Engineer: The target is a peptidylprolyl isomerase from Hexamita inflata, and the binder is a nanobody, each numbered sequentially along its chain.

Target: MNIEKKILRPGDGQHFPLRGQTITIHYTGAFTNKTVFDSSRHRNQVYRFRLGLDQTIKAFDIFYQMSLREHVVIKVPWQLAYGELGLPNVVPPKTDVMFDLELLKID

Starting design: QVQLVESGGGLVQVGGSLRLSCVVSGSISGYLSIGWYRQAPGKRREMVADISRSGKIYYAGSVKGRFTISRDNAKKTSYLQMNNVKPEDTGVYYCRLNGLGEYWGQGTQVTVSS

Co-folded model of the target and the binder:
């Protein structure tokens, strides 16, 4: 199941993250009505995770298809986001979401 | 507000065992993964083990076969069982929770003596 991205700003087209690398990103997650439920930008703090370890939602595998400095928006079906469990009191079960994603650094 | 508190650190002899615990408290909406990292003096913090919400587990090569990560969701606790410890396992051990952003505990010191 593939997620299409809408490119807001193309990346460098040369440096793509690989499985096992740690990446540094900014993200903003919103419901389909555009209400934000979480944002690294609002916390003024970048977010880091290691690709390929299921540390975050499956939809973030989209970063394999993003080059350094790429900025995108994706629509995410709930199966690839927070699933049947959701995030209690924040994201309801089985809820489609959207993400604004920016790839800042690849280690 | 989410807080992570590690415990169980201390002095352990080479070849010995130690169990670390990380208790998550506060207003937690759930998490996507919880893991253990360590930092020796003058070195970078490194991932030791991670367990995802679905139960997928990762171990760093340096600890695989010696350390076991587990969790008890009812107690909101992750455990790191450290067996056959080596001098290079000495460091401050931190738990990390990945949920809405990332949260870190204060760390617990593990010192492996010969």
């Amino acid at each position: 199941m593939n997620i299409e991205k809408k490119i807001l700003r193309p990346g460098d087209g040369q440096h793509f993250p690989l499985r096992g690398q740690t990446i540094t990103i900014h993200y903003t997650g919103a419901f389909t009505n555009k209400t934000v439920f979480d944002s690294s930008r609002h916390r003024n703090q970048v977010y880091r995770f290691r690709l390929g370890l299921d540390q975050t939602i499956k939809a973030f595998d989209i970063f394999y298809q993003m080059s350094l400095r790429e900025h995108v928006v994706i629509k995410v079906p709930w199966q690839l986001a927070y699933g049947e469990l959701g995030l209690p009191n924040v994201v309801p079960p089985k809820t489609d979401v959207m993400f604004d994603l920016e790839l800042l650094k690849i280690d | 507000q989410v807080q992570l508190v590690e415990s169980g650190g201390g002095l352990v002899q080479v070849g010995g065992s130690l169990r670390l615990s990380c208790v998550v408290s506060g207003s937690i909406s759930g998490y996507l993964s919880i893991g253990w990292y360590r930092q020796a003096p003058g070195k970078r913090r490194e991932m030791v083990a991670d367990i995802s919400r679905s139960g997928k587990i990762y171990y760093a090569g340096s600890v695989k076969g010696r350390f076991t990560i587990s969790r008890d969701n009812a107690k909101k606790t992750s455990y790191l069982q450290m067996n056959n410890v080596k001098p290079e396992d000495t460091g401050v051990y931190y738990c990390r929770l990945n949920g809405l952003g990332e949260y870190w505990g204060q760390g617990t010191q593990v010192t492996v003596s010969s």

How does it sit?

Analyst: The structures are modelled, so every binding effect here is a prediction, not a measurement. The binder's Leu32, in CDR1, rests against target Thr56, Ile57 and Tyr82. CDR2 lies along the target loop from Leu53 to Gln55 and also reaches Arg50, Tyr82 and Gly86. CDR3 hydrogen-bonds to target strand residues Tyr27, Tyr47 and Arg48. This design is our first reference.

Engineer: Would glutamine in place of both Gly30 in CDR1 and Ser52 in CDR2 hurt the binder's predicted grip?

Analyst: Yes, it would weaken greatly, and no reliable pose emerges. Gly30 only grazes target Leu87 and Pro88, while Ser52 sits against target Asp54. Either site may lack room for glutamine.

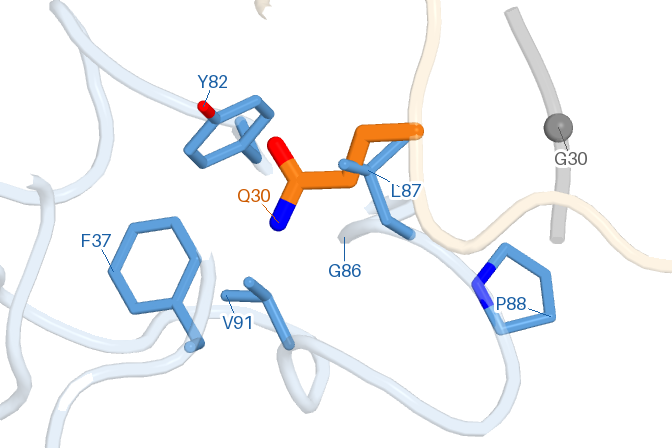
Glutamine in place of Gly30, overlaid on the earlier pose near target Leu87 and Pro88, with the old residue gray, the new orange and the target blue. Here and below, any dashes link polar atoms that lie close in one sampled model; some don't hold up in repeat predictions, and the text doesn't count them.

Engineer: Is threonine in place of Asp50, with aspartate in place of Tyr58, both in CDR2, a predicted improvement or regression?

Analyst: A large regression, with no dependable placement. In the reference, Asp50 touches target Gln55, and Tyr58 hydrogen-bonds to target Arg50 and covers target Leu53. Losing that ring could be costly, though the two substitutions cannot be separated.

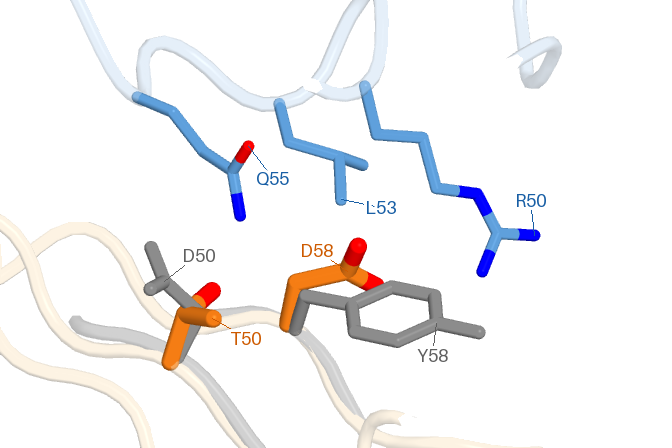
Threonine at 50 and aspartate at 58, overlaid on the earlier pose beside target Arg50, Leu53 and Gln55.

Engineer: What happens to predicted affinity with glutamine in place of Ser33 in CDR1 and threonine in place of Arg53 in CDR2?

Analyst: It falls sharply, and the pose becomes uncertain. Both original residues hydrogen-bond to target backbone: Ser33 at Gln55, Arg53 at Tyr82 and Gly86. Glutamine may be too long for the first job and threonine too short for the second.

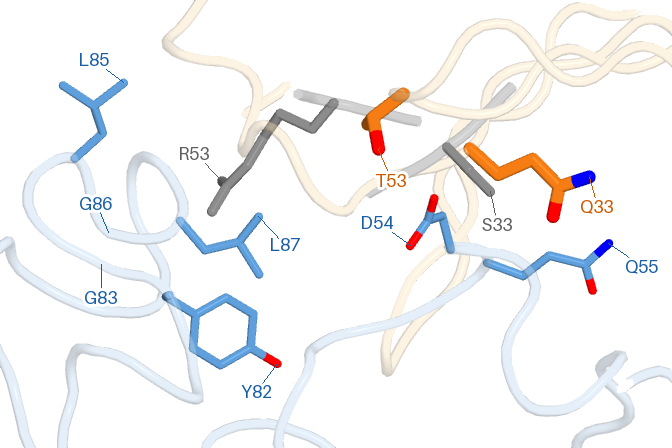
Glutamine at 33 and threonine at 53, with target Gln55, Tyr82 and Gly86.

Engineer: Would proline in place of Ser29 and serine in place of Tyr31, both in CDR1, hurt modelled binding?

Analyst: Yes, badly. The originals merely brush the target around Leu87, and their replacements make no lasting contact. Elsewhere, binder Leu32 and Arg53 lose their links to target Tyr82, and Ser33 loses its hydrogen bond. These peripheral positions may shape the loop for their neighbours.

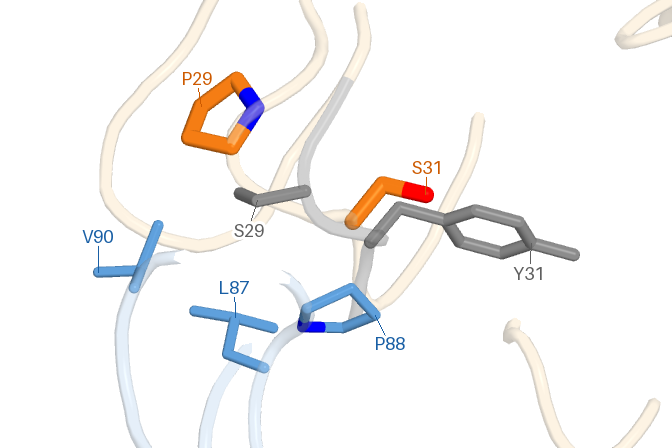
Proline at 29 and serine at 31, near target Leu87, Pro88 and Val90.

Engineer: Is isoleucine in place of Leu32 an improvement or a regression?

Analyst: A large predicted regression, without a trustworthy pose. Isoleucine is just as large and hydrophobic but branches closer to the backbone, so the fit against target Thr56, Ile57 and Tyr82 probably depends on shape.

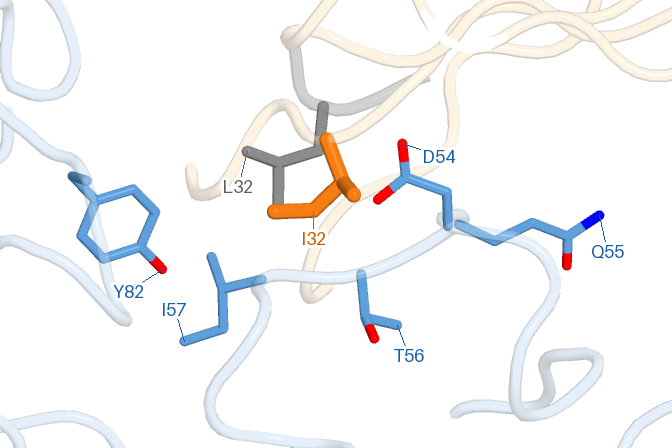
Isoleucine in place of Leu32, with target Thr56, Ile57 and Tyr82.

Engineer: What happens with tyrosine in place of Arg53 and serine in place of Lys56, also in CDR2?

Analyst: Predicted affinity drops steeply, and the binder finds no clear placement. Tyrosine is unlikely to reproduce arginine's two backbone hydrogen bonds. Lys56 touches target Asp54 but lies near the similarly charged target Arg19; any relief from removing it does not rescue this pair.

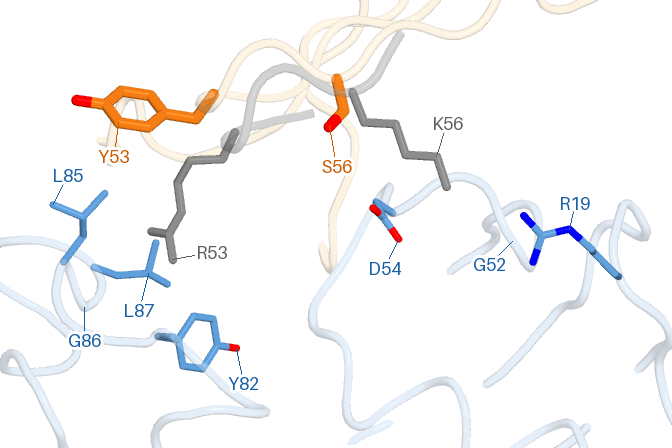
Tyrosine at 53 and serine at 56, overlaid on the earlier pose near target Arg19, Asp54, Tyr82 and Gly86.

Engineer: Would valine in place of Leu32 hurt the grip?

Analyst: Yes, it is predicted to weaken greatly, again with an unreliable pose. Valine branches early like isoleucine and is shorter, so it probably cannot fill leucine's space.

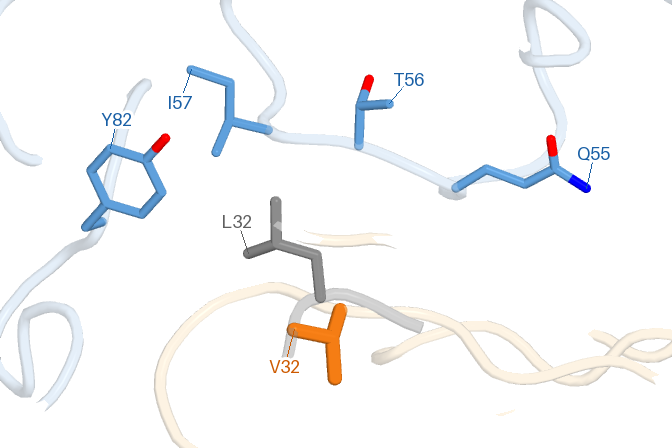
Valine in place of Leu32, with target Thr56, Ile57 and Tyr82.

Engineer: Is arginine in place of Ser54, in CDR2, an improvement or a regression?

Analyst: A predicted improvement, and it becomes the reference. Serine has no consistent contact, whereas arginine forms a salt bridge with target Asp54. Binder Ser52 also gains a hydrogen bond to that aspartate, and Lys56 one to the backbone of target Gly52. These gains apparently outweigh having the positive target Lys58 nearby.

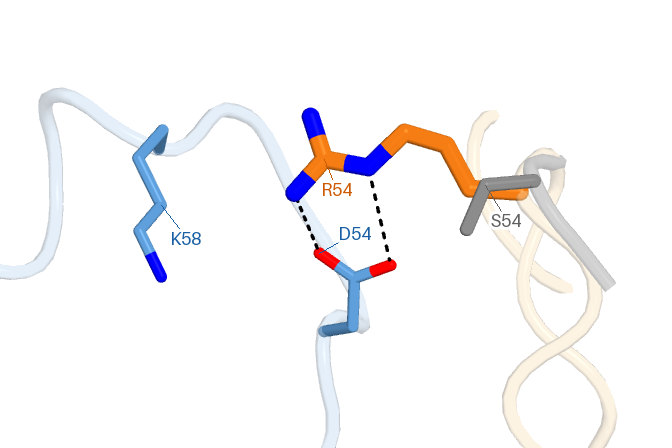
Arginine in place of Ser54, with target Asp54 and Lys58.

Engineer: What happens with serine in place of Lys56 and alanine in place of Gly101, in CDR3?

Analyst: Predicted affinity falls. Serine hydrogen-bonds to target Asp54 but gives up lysine's bond to Gly52. Alanine touches target Arg43, and the backbone bond to target Tyr27 passes from binder position 101 to Leu100. That suggests CDR3 shifts, but the contacts do not show which substitution costs more.

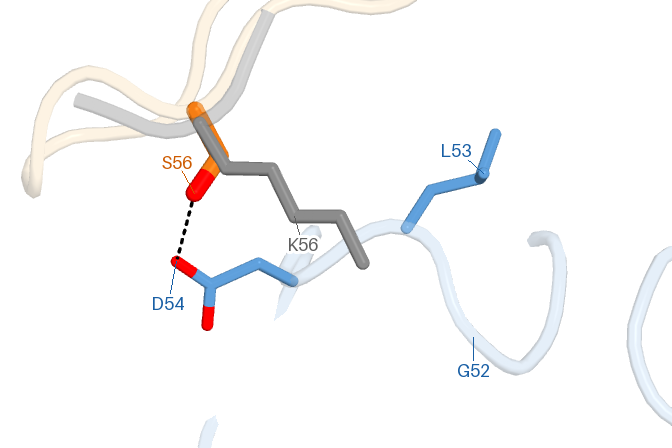
Serine in place of Lys56, with target Gly52, Leu53 and Asp54.

Engineer: Would tyrosine in place of Arg53, with aspartate in place of Asn98 in CDR3, hurt modelled binding?

Analyst: Yes, severely, leaving no credible pose. In the reference, Asn98 hydrogen-bonds to target Tyr47 and the Gln55 backbone. Every variant lacking Arg53 so far fares poorly, which makes its loss a suspect, though it is never changed alone.

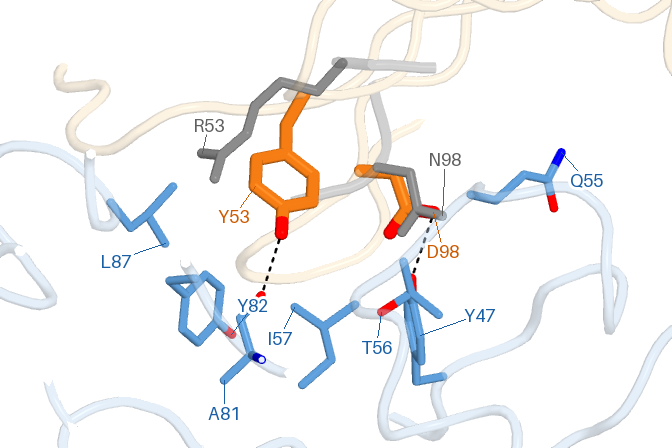
Tyrosine at 53 and aspartate at 98, with target Tyr47, Gln55 and Tyr82.

Engineer: Is serine in place of Leu32, with aspartate in place of Glu102 in CDR3, an improvement or a regression?

Analyst: A large predicted regression. Aspartate settles against target Tyr47, which glutamate only skims, but serine keeps none of leucine's contacts. Binder Tyr31 now meets target Tyr82, while Ser33 and Arg53 each lose a hydrogen bond. A small polar residue probably leaves Leu32's site unfilled.

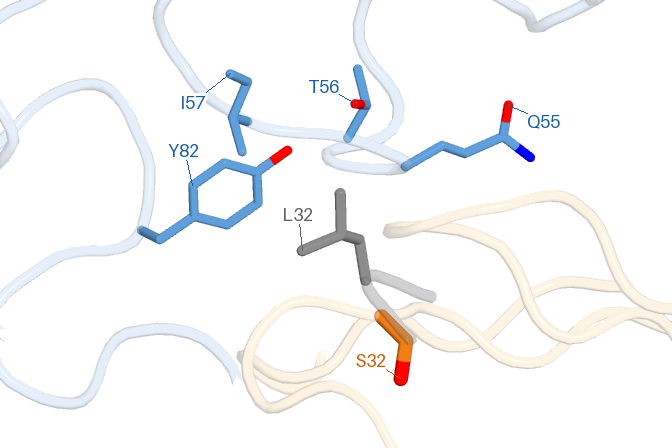
Serine in place of Leu32, with target Thr56, Ile57 and Tyr82.

Engineer: What happens with asparagine in place of Asp50 and tyrosine in place of Gly99, in CDR3?

Analyst: Predicted affinity rises greatly, and both enter the reference. Glycine hardly touches target Tyr47, whereas tyrosine lies against target Leu87. Asparagine contacts target Gln55 only lightly, and the binder's framework Tyr37 now hydrogen-bonds to it. The gain comes although binder Ser52 and Arg54 lose their bonds to target Asp54. Covering a hydrophobic leucine could help, as could removing a charge near the acidic Asp54; neither is isolated.

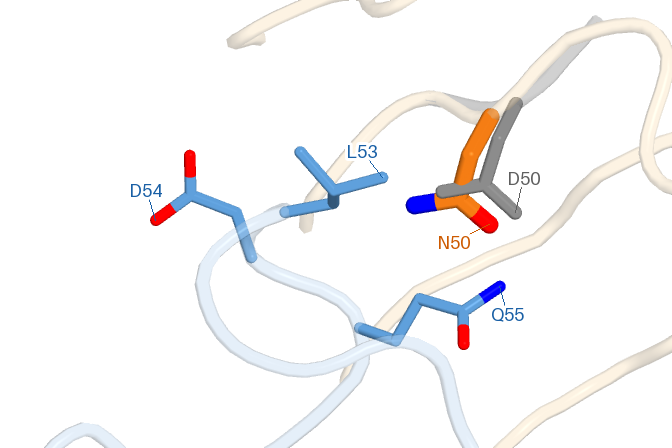
Asparagine in place of Asp50, with target Leu53, Asp54 and Gln55.

Engineer: Would threonine in place of Lys56, with aspartate in place of Asn98, hurt the grip?

Analyst: No, it is predicted to improve, and this pair is carried forward too. Threonine adds a hydrogen bond to target Asp54, and binder Ser52 and Arg54 regain their bonds there. Aspartate hydrogen-bonds to, and nestles against, both target Tyr47 and Gln55. The credit cannot be divided, but Asp98 is evidently acceptable in this setting, which retains Arg53.

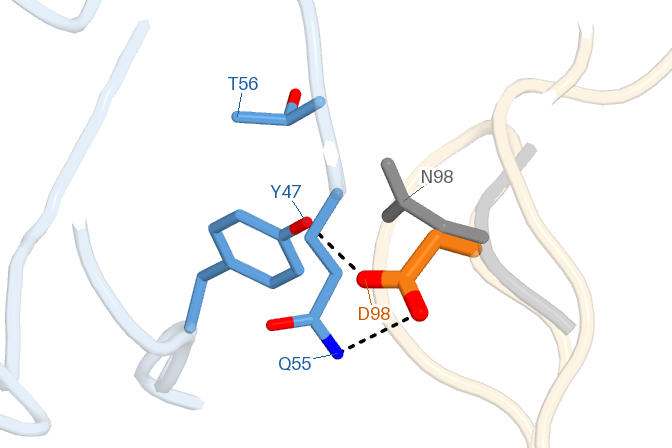
Aspartate in place of Asn98, with target Tyr47, Gln55 and Thr56.

Engineer: Is tryptophan in place of Leu32 an improvement or a regression?

Analyst: A predicted regression, though milder than with the other replacements here. Tryptophan touches the same target Thr56, Ile57 and Tyr82, so the contacts alone do not explain it. The larger ring may fit less comfortably.

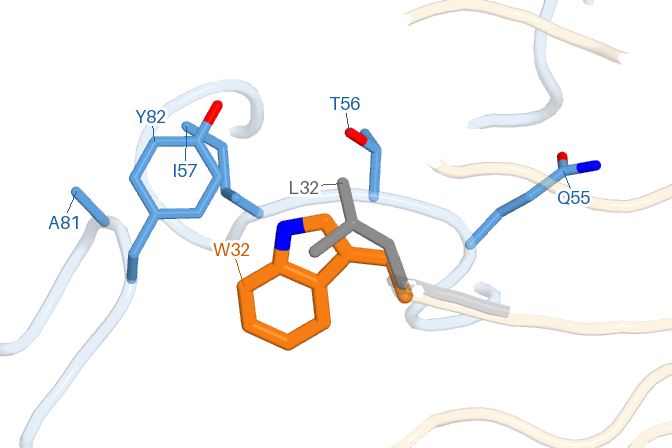
Tryptophan in place of Leu32, with target Thr56, Ile57 and Tyr82.

Engineer: What happens with serine in place of Leu32 and histidine in place of Asp98?

Analyst: Predicted affinity falls a long way. Histidine keeps hydrogen bonds to target Tyr47 and Gln55 and adds contact with Phe49. Serine again loses leucine's contacts, while binder Arg53 and Thr56 lose their hydrogen bonds. Serine is the likelier cause, but histidine is not tested alone.

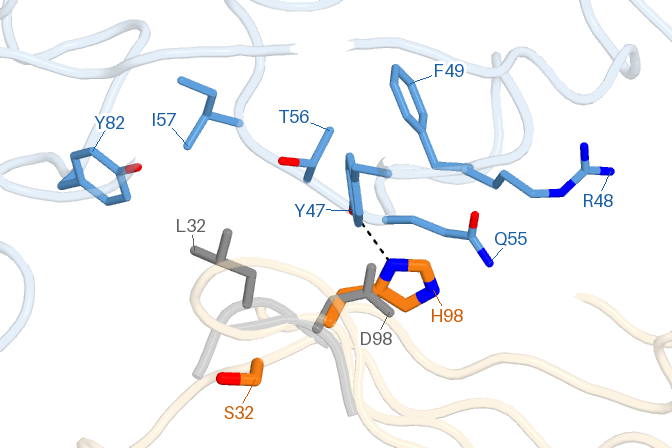
Serine at 32 and histidine at 98, with target Tyr47, Phe49, Gln55, Ile57 and Tyr82.

Engineer: Would aspartate in place of Leu32 hurt modelled binding?

Analyst: Yes, greatly. The binder adopts a different pose, with aspartate touching target Val36 and hydrogen-bonding to target His42. Burying a charge against target Ile57 and Tyr82 is presumably too costly.

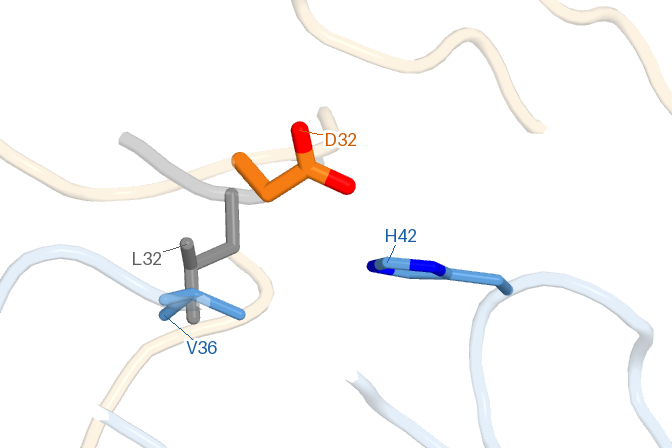
Aspartate in place of Leu32 near target Val36 and His42, with the earlier binder overlaid on the variant's pose.

Engineer: Is phenylalanine in place of Asp98 an improvement or a regression?

Analyst: A large predicted regression. The ring touches target Phe49 and Gln55 but cannot make aspartate's hydrogen bonds, and binder Leu32 loses its contacts, perhaps displaced by the bulk. New bonds from binder Asn50 to target Gln55 and binder Glu102 to target Arg48 do not compensate.

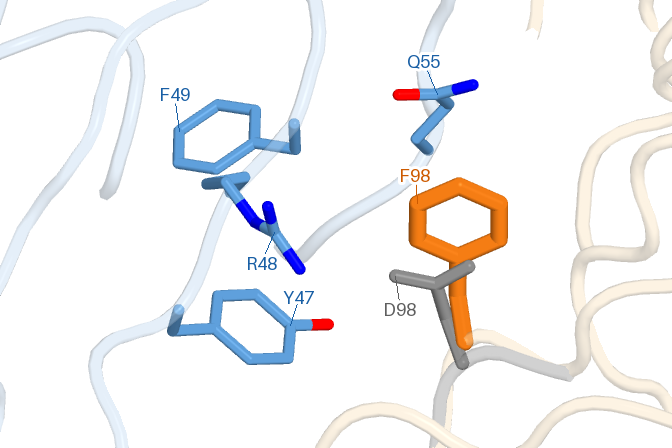
Phenylalanine in place of Asp98, with target Tyr47, Arg48, Phe49 and Gln55.

Engineer: Which design comes out best overall?

Analyst: The reference carrying Asn50, Arg54, Thr56, Asp98 and Tyr99. It is predicted to bind far better than the start, with a confidently modelled interface.

Final design: QVQLVESGGGLVQVGGSLRLSCVVSGSISGYLSIGWYRQAPGKRREMVANISRRGTIYYAGSVKGRFTISRDNAKKTSYLQMNNVKPEDTGVYYCRLDYLGEYWGQGTQVTVSS

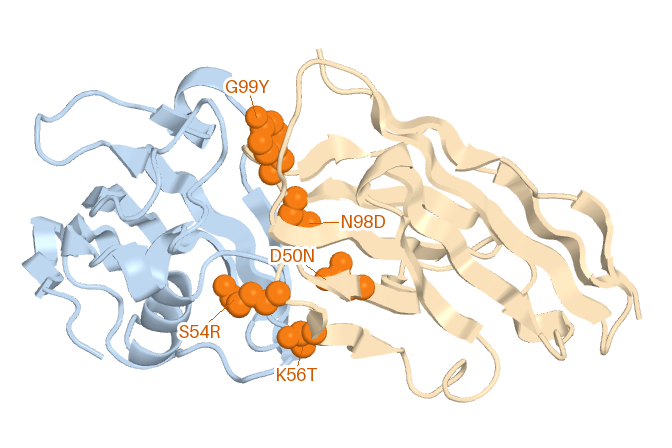
The whole final complex, with the target pale blue, the binder pale orange and side chains that differ from the start as orange spheres.

Engineer: What does this target want from a binder?

Analyst: The predictions favor leucine at binder position 32, against target Thr56, Ile57 and Tyr82. They favor hydrogen bonds to target backbone from Ser33 and Arg53, and Tyr58 beside target Arg50 and Leu53, although those positions are only changed in pairs.

Target Asp54 suits a cluster of donors: binder Ser52, Thr56 and the positively charged Arg54, the only gain shown by a lone substitution. Position 98 suits a compact polar side chain bridging target Tyr47 and Gln55. Tyr99 over target Leu87, together with neutral Asn50, gives the largest predicted step.

The predictions argue against early-branching, polar, charged or oversized residues at 32, phenylalanine at 98, and assuming that CDR1 residues with little target contact are free to change.